# Changing a nanobody against a bacterial immunoglobulin-like domain protein

The starting design is a 113-residue nanobody, modelled against an immunoglobulin-like domain-containing protein from Erysipelotrichales. The target sequence may represent just one domain of that protein.

Target: MIKKKIKLIFLLLFLTLSGCYSFPKNNDNPLGLELTLSDITPTQLVLTCKQSHTNFSNEVTTDLHYWIQKYEDNKWKDLEYITQVFFDETVEYSIPKNGEYYWTLVWSGIYGDLTVGTYRVKKIFKYKDKEYEYYAKFKIE

Starting design: DVQLVESGGGLVQPGGSLRLSCAASESISKYEPMAWYRQGPGEQRELVAVILNPNDTHYADSVKGRFTISRDNAKNMVYLLMSNLRPEDTAVYYCNRGGVYPWGQGTQVTVSS

Modelled complex:
Amino acid sequence: MIKKKIKLIFLLLFLTLSGCYSFPKNNDNPLGLELTLSDITPTQLVLTCKQSHTNFSNEVTTDLHYWIQKYEDNKWKDLEYITQVFFDETVEYSIPKNGEYYWTLVWSGIYGDLTVGTYRVKKIFKYKDKEYEYYAKFKIE
Amino acid sequence: DVQLVESGGGLVQPGGSLRLSCAASESISKYEPMAWYRQGPGEQRELVAVILNPNDTHYADSVKGRFTISRDNAKNMVYLLMSNLRPEDTAVYYCNRGGVYPWGQGTQVTVSS
Repeated sequence: MIKKKIKLIFLLLFLTLSGCYSFPKNNDNPLGLELTLSDITPTQLVLTCKQSHTNFSNEVTTDLHYWIQKYEDNKWKDLEYITQVFFDETVEYSIPKNGEYYWTLVWSGIYGDLTVGTYRVKKIFKYKDKEYEYYAKFKIE
Repeated sequence: DVQLVESGGGLVQPGGSLRLSCAASESISKYEPMAWYRQGPGEQRELVAVILNPNDTHYADSVKGRFTISRDNAKNMVYLLMSNLRPEDTAVYYCNRGGVYPWGQGTQVTVSS
């Protein structure tokens, strides 16, 4: 009787800890990358990726592929391509430790000009054969 | 939109050199990745070289040490200097903004004895 109650309490505590454990906290940055955006227009922006963690030195990689998402109906939705798009994913670029990487993302030929709204860039980074999604928000006003 | 026009292709003997040029119709945006691709007869298009900002370069293993990508932002130009050309380098070469449509007509390079 006591053993069953202890097991049940431990299981409930474990389930509640698992629930809290599954929520991202202030540690939603497992690779130590900081994404910032500048020079924002309806057709393009500059994405800066800075790596501050030395433990991930040149083992963190990415490619040229990115996504633009718009915030609508309480969801982030991928924008529709206005033409056939082929992002080259065959080349991986290492992110330098204590360094920065810059991309001018020019999307007018991919998505057209962005309308007024709230958007984010999605970029995928790889480390040790795992993929990590990173986001940076911006507005078109 | 920016239009990209390739030139400088031609017929060359093995061991020869060519410089390909890519002219942009407008100023190329700062930090915009620029690349050369090629497509041989019956082949899929493949990356040859890419130049990133801050002037980081990457090459396919098959051309490493023989090809050099460069850019001149003041002239809105991207170049591919090809040295020690081989028959397997025969292809249509394309300049592109990181693999995104639209593609230009390209410039033919033919390496034959």

All structures and binding effects here are inferred by computation, not observed in experiments. Numbering runs sequentially along each chain, without an antibody scheme.

The binder engages the target with all three of its variable loops, the CDRs. In CDR1, Tyr31 lies against target Val46, Tyr102 and Trp103, and its backbone hydrogen-bonds to that of target Thr104. Binder Ser29 also touches that threonine, while binder Pro33 meets target Leu64.

In CDR2, Val50 and Leu52 rest on target Tyr93, Asp56 hydrogen-bonds to target Tyr101, and His58 touches target Val91. CDR3 sets Arg97 against target Val106, and Val100 against target Phe87 and Ile110. From the framework, Tyr37 hydrogen-bonds to target Asp88 and Leu47 meets target Val91.

Each step changes the best design so far, called the reference, and is compared with it. Only improvements are carried forward.

## Step 1: p.Tyr31Trp

The likely effect of p.Tyr31Trp in CDR1 is weaker predicted binding, so the reference stays. The tyrosine fits against target Val46, Tyr102 and Trp103 while pairing its backbone with target Thr104. With tryptophan, the binder cannot be placed reliably. The larger ring may not fit these strands while keeping that backbone bond aligned.

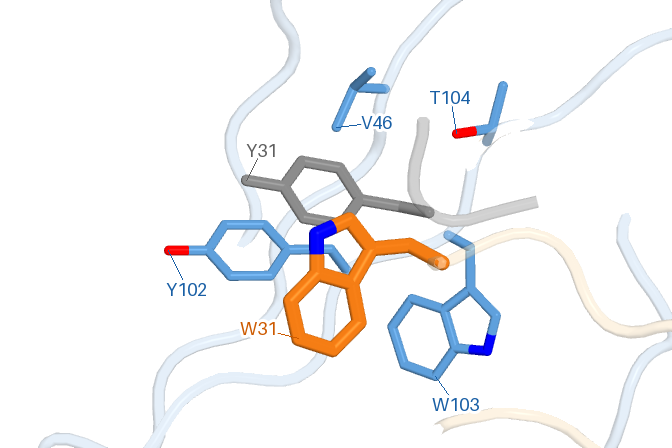
The p.Tyr31Trp change, with the old side chain in gray, the new one in orange, and target Val46, Tyr102, Trp103 and Thr104 in blue. Only one of the repeated predictions is pictured each time, with dashes for its possible hydrogen bonds; the description keeps to bonds found in a majority of the models.

## Step 2: p.Lys30Leu and p.Glu32Asn

If the binder undergoes p.Lys30Leu and p.Glu32Asn, its complex is expected to form less readily. In CDR1, Lys30 has no stable target contact, and Glu32 only grazes target Thor104 and Val106. The variant loses both charges and has no dependable binding geometry. These sparse contacts do not explain the result or single out either change, and neither is kept.

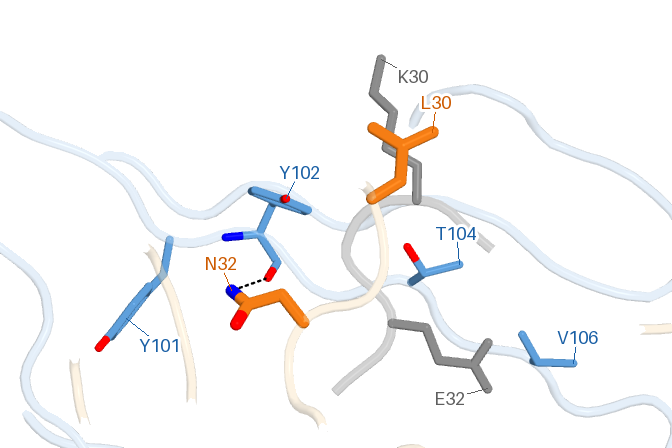
The p.Lys30Leu and p.Glu32Asn changes, with target Tyr101, Tyr102, Thr104 and Val106.

## Step 3: p.Asp56Val

With p.Asp56Val, predicted affinity is diminished versus the reference. This CDR2 aspartate hydrogen-bonds to target Tyr101, which valine's hydrocarbon side chain cannot do. Losing that bond is a plausible cause, though the variant's placement is too uncertain to confirm it. Aspartate stays.

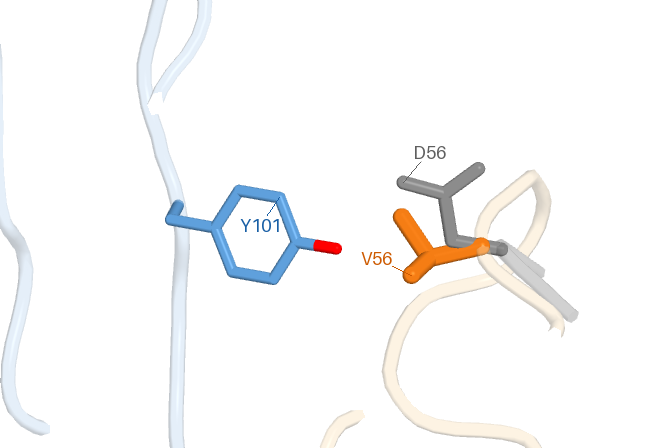
The p.Asp56Val variant laid onto the earlier design's pose, with target Tyr101.

## Step 4: p.Arg97Gly

In the model, p.Arg97Gly makes the nanobody bind worse, and it is dropped. The CDR3 arginine lies against target Val106, whereas the glycine variant finds no clear position. Removing the side chain may cost packing, loosen the loop, or both.

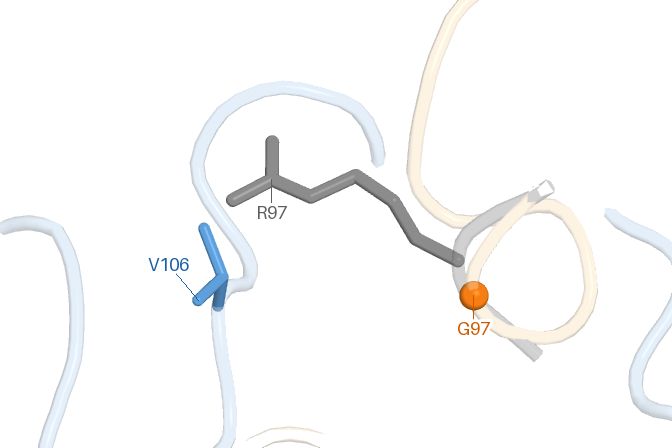
The p.Arg97Gly variant overlaid on the earlier design's pose, with target Val106.

## Step 5: p.Leu52Asn

The p.Leu52Asn variant is predicted to be about as able to bind as the reference, which therefore stands. Asparagine preserves this CDR2 position's contact with target Tyr93 and adds hydrogen bonds to target Tyr93 and Tyr101. Elsewhere, binder Glu32 replaces Arg97 against target Val106, binder Tyr37 reaches target Phe86, and binder His58 hydrogen-bonds to target Tyr101.

Extra hydrogen bonds need not bring a gain. A polar group gives up bonds to water on entering an interface, and here the exchange may simply break even.

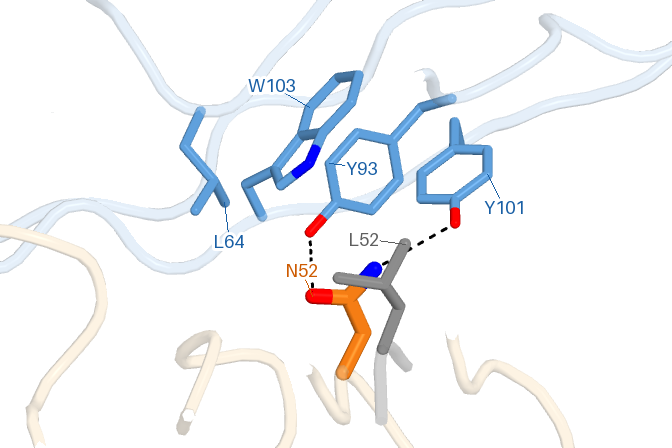
The p.Leu52Asn change, with target Leu64, Tyr93, Tyr101 and Trp103.

## Step 6: p.Leu52Glu

The binder is changed by p.Leu52Glu, and what follows is a predicted impairment of binding. Leucine rests on target Tyr93, but the glutamate variant has no convincing fit and is discarded. Since neutral asparagine is tolerated, the trouble may be glutamate's charge or length beside this aromatic surface.

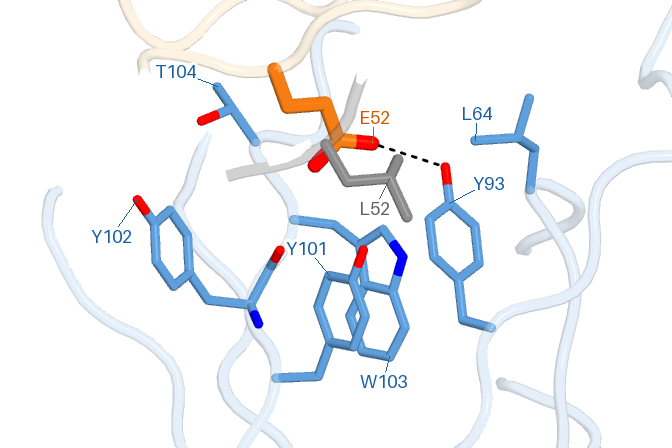
The p.Leu52Glu change, with target residues including Leu64, Tyr93, Tyr101 and Trp103.

## Step 7: p.Asp56Tyr

The expected effect of p.Asp56Tyr is that binding gets weaker, so aspartate remains. No trustworthy arrangement emerges to replace its hydrogen bond with target Tyr101. Tyrosine can form hydrogen bonds too, but through a neutral hydroxyl on a bulky ring. Together with valine, it suggests that this site prefers a short, charged acceptor.

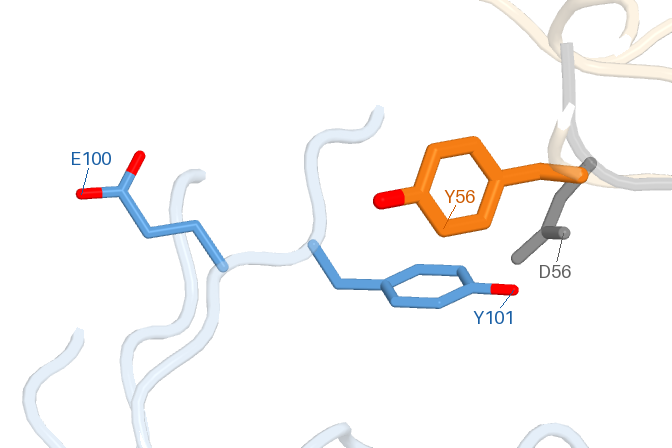
The p.Asp56Tyr variant laid onto the earlier design's pose, with target Glu100 and Tyr101.

## Step 8: p.Gly98Ser

If the binder undergoes p.Gly98Ser, its complex is predicted to form more readily, and this becomes the reference. The CDR3 glycine only brushes target Leu64 and Asp88, and serine adds just a light touch on target Phe86.

More happens around it. Binder Gly99 gains a backbone-to-backbone hydrogen bond with target Phe86, and binder Glu32 settles against target Val106, although binder Val100 leaves target Phe87. Serine is less flexible than glycine and may steady CDR3 in a shape that pairs with the target loop.

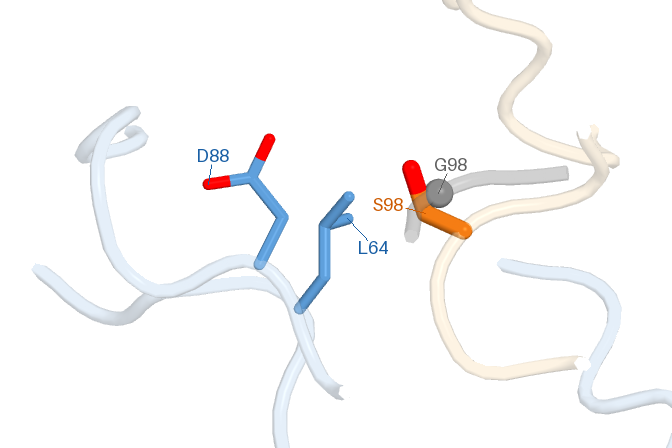
The p.Gly98Ser change, with target Leu64 and Asp88.

## Step 9: p.Tyr101Gln

With p.Tyr101Gln in the binder's CDR3, computed affinity falls below that of the reference. The tyrosine spans target Gln84, Val85 and Phe86, of which glutamine retains only Gln84. The backbone bond from binder Gly99 to target Phe86 also disappears. The ring may help position CDR3, and it is retained.

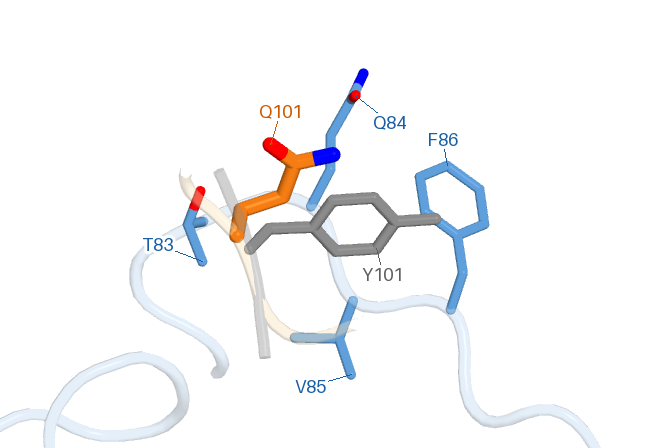
The binder's p.Tyr101Gln change, with target Thr83, Gln84, Val85 and Phe86.

## Step 10: p.Asp56Gly

According to the prediction, p.Asp56Gly makes the nanobody bind far worse. In the current reference, Asp56 leans on target Tyr93 as well as hydrogen-bonding to target Tyr101. Glycine has no side chain for either job, and the variant's position is unresolved. Added flexibility in CDR2 may compound the loss, and the change is not kept.

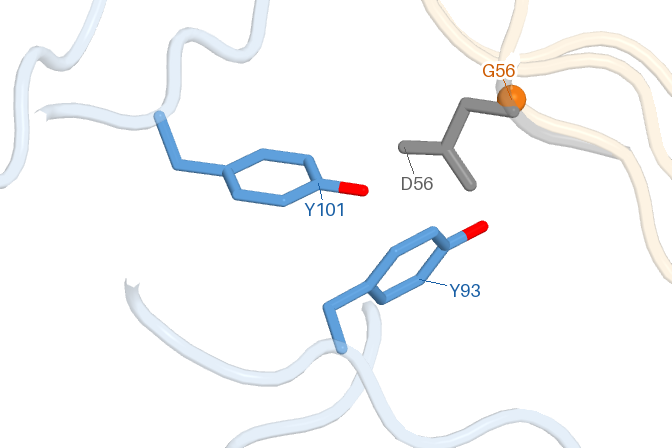
The p.Asp56Gly variant overlaid on the earlier design's pose, with target Tyr93 and Tyr101.

## Step 11: p.Tyr31Glu and p.Tyr101Ser

Together, p.Tyr31Glu and p.Tyr101Ser are expected to leave the binder far less able to bind. They remove the CDR1 ring that meets target Val46, Tyr102 and Trp103, and the CDR3 ring that covers target Gln84 through Phe86. No reliable complex emerges. Lost aromatic packing is a reasonable explanation, but the cost cannot be divided between the changes. Both tyrosines stay.

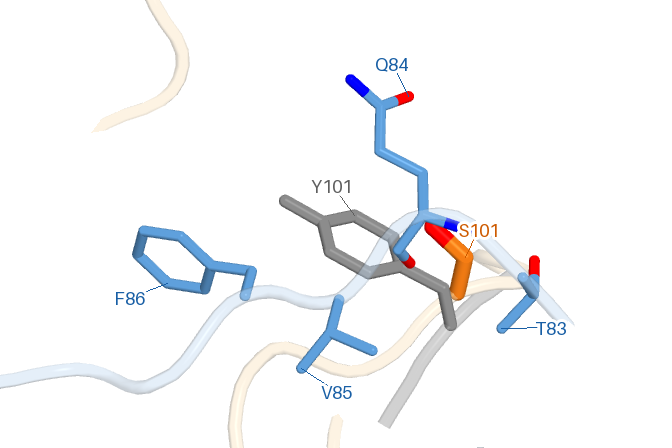
The binder's p.Tyr101Ser change, with target Thr83, Gln84, Val85 and Phe86.

## Step 12: p.Ser29His

The binder is changed by p.Ser29His, with essentially no net effect on predicted binding. Histidine keeps this CDR1 position against target Thr104 and also reaches target Gln44, with packing and a hydrogen bond. Meanwhile, framework Tyr37 loses its packing and hydrogen bond with target Asp88. The gains and losses may cancel, and the reference is unchanged.

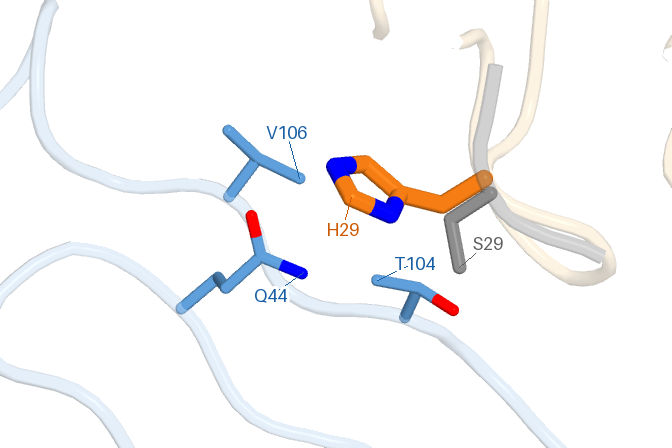
The p.Ser29His change, with target Gln44, Thr104 and Val106.

## Step 13: p.Ser29Ala

The computed effect of p.Ser29Ala is that binding gets stronger, so alanine joins Ser98 in the reference. It touches target Thr104 just as serine does, and the contacts do not explain the gain. Serine's hydroxyl appears dispensable here and may carry a cost when shielded from water.

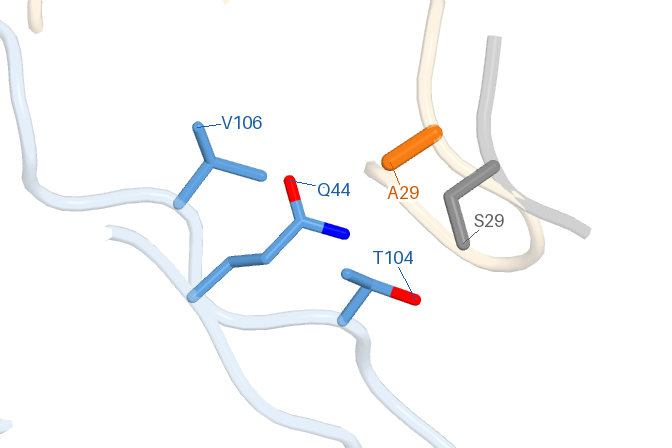
The p.Ser29Ala change, with target Gln44, Thr104 and Val106.

## Step 14: p.Leu52Ile

If the binder undergoes p.Leu52Ile, its complex is expected to form more readily. By now, Leu52 sits against target Tyr101 and Trp103. Isoleucine instead contacts target Tyr93 and Tyr101, while binder Pro33 picks up target Trp103. Isoleucine is the same size as leucine but branches closer to the backbone, which may suit these aromatic rings better. The change is carried forward.

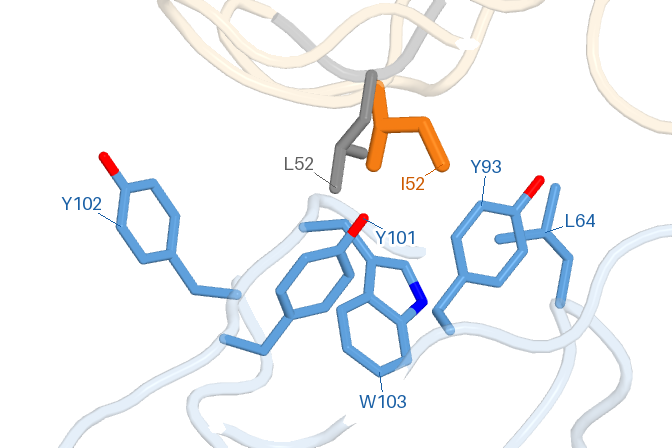
The p.Leu52Ile change, with target Leu64, Tyr93, Tyr101, Tyr102 and Trp103.

## Step 15: p.Tyr101Gln

With p.Tyr101Gln made in the updated reference, predicted affinity is diminished, and tyrosine stays. Here the binder's tyrosine only skims target Phe86, while glutamine rests on target Gln84 and binder Pro33 loses target Trp103. Direct contacts explain little this time, which fits the idea that the ring helps indirectly by positioning CDR3.

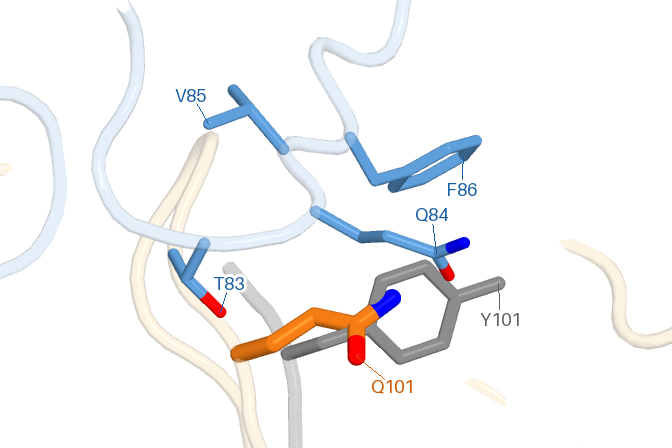
The binder's p.Tyr101Gln change, with target Thr83 through Phe86.

## Step 16: p.His58Met

As modelled, p.His58Met makes the nanobody bind worse, so it is set aside. The CDR2 histidine rests on target Tyr93. Methionine spreads across target Val91, Glu92 and Tyr93, while binder Pro33 loses target Trp103. Broader contact does not help here, perhaps because a flexible chain replaces a rigid, polar ring poorly.

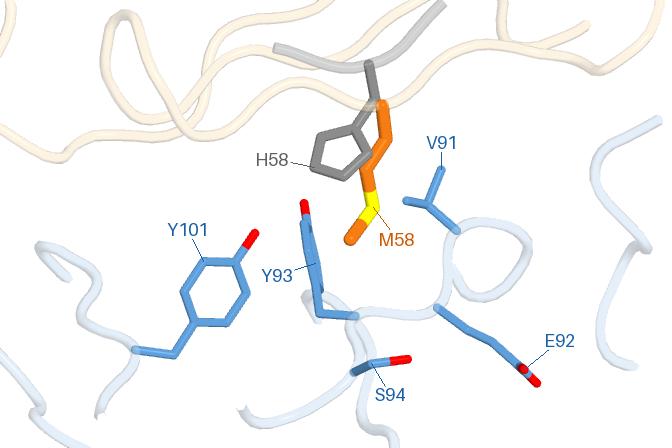
The p.His58Met change, with target Val91, Glu92, Tyr93, Ser94 and Tyr101.

## Step 17: p.Ala29Gly and p.Asn53Ser

The variant with p.Ala29Gly and p.Asn53Ser is predicted to be better able to bind, and both changes are kept. In CDR1, glycine reduces alanine's contact with target Thr104 to a graze. In CDR2, neither asparagine nor serine at position 53 makes a lasting target contact.

Elsewhere, binder Tyr101 gains a hydrogen bond to the backbone of target Gly109, while packing is lost between binder Pro33 and target Trp103, and between binder Asp56 and target Tyr101. The binder may be settling differently, but neither change can be credited alone.

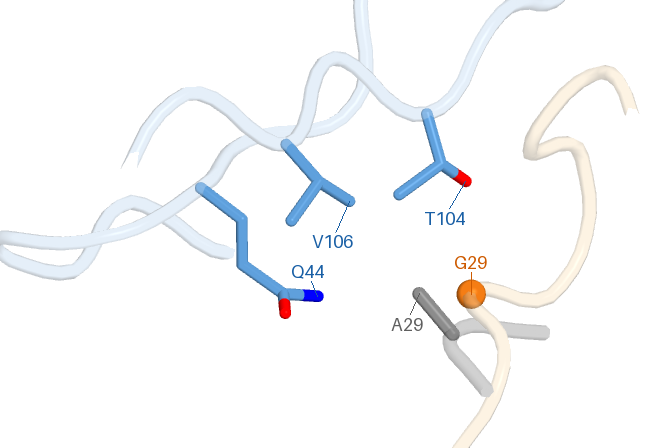
The p.Ala29Gly change, with target Gln44, Thr104 and Val106.

## The resulting design

The best design overall carries p.Ser29Gly, p.Leu52Ile, p.Asn53Ser and p.Gly98Ser. It is predicted to bind far better than the start, though confidence in its modelled interface is only moderate.

Final design: DVQLVESGGGLVQPGGSLRLSCAASESIGKYEPMAWYRQGPGEQRELVAVIISPNDTHYADSVKGRFTISRDNAKNMVYLLMSNLRPEDTAVYYCNRSGVYPWGQGTQVTVSS

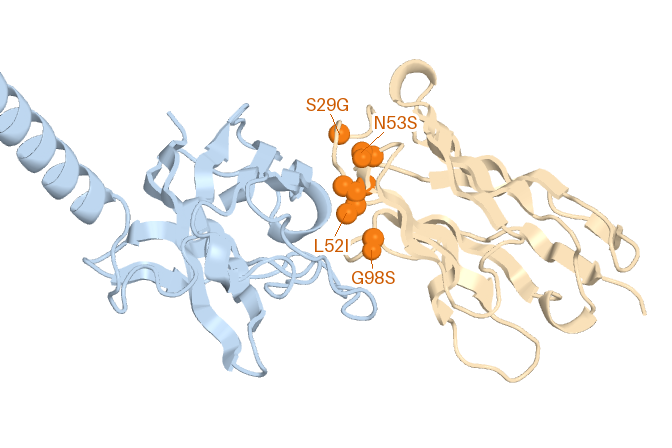
The whole final complex, with the target in pale blue, the binder in pale orange, and side chains that differ from the start as orange spheres.

## What this target wants from a binder

Along the target's strands, the predictions favor tyrosine at binder position 31, lying on target Val46, Tyr102 and Trp103 with its backbone paired to target Thr104. Beside it, binder Glu32 and Pro33 cover target Val106 and Leu64. A small residue without a hydroxyl appears best at binder position 29.

Around target Tyr93 and Tyr101, they favor a CDR2 with hydrophobic isoleucine at 52, hydrogen-bonding aspartate at 56 and histidine at 58. The framework supports this in the final model, with Tyr37 on target Phe86 and Asp88, Leu47 on target Thr90, and the binder's own Trp103 on target Phe86.

In CDR3, they favor arginine at 97 and serine at 98 over glycine, possibly for loop shape, and tyrosine at 101, which ends up against target Gly109. Binder Val100 pairs its backbone with target Phe86 and offers a hydrophobic side chain to target Phe87 and Ile110.

The predictions argue against giving the binder tryptophan at 31, glutamate at 52, methionine at 58 or glutamine at 101, and against every replacement tried for Asp56. They also give no reason to pursue extra contacts for their own sake: the favored changes are modest adjustments around the existing aromatic packing and hydrogen bonds.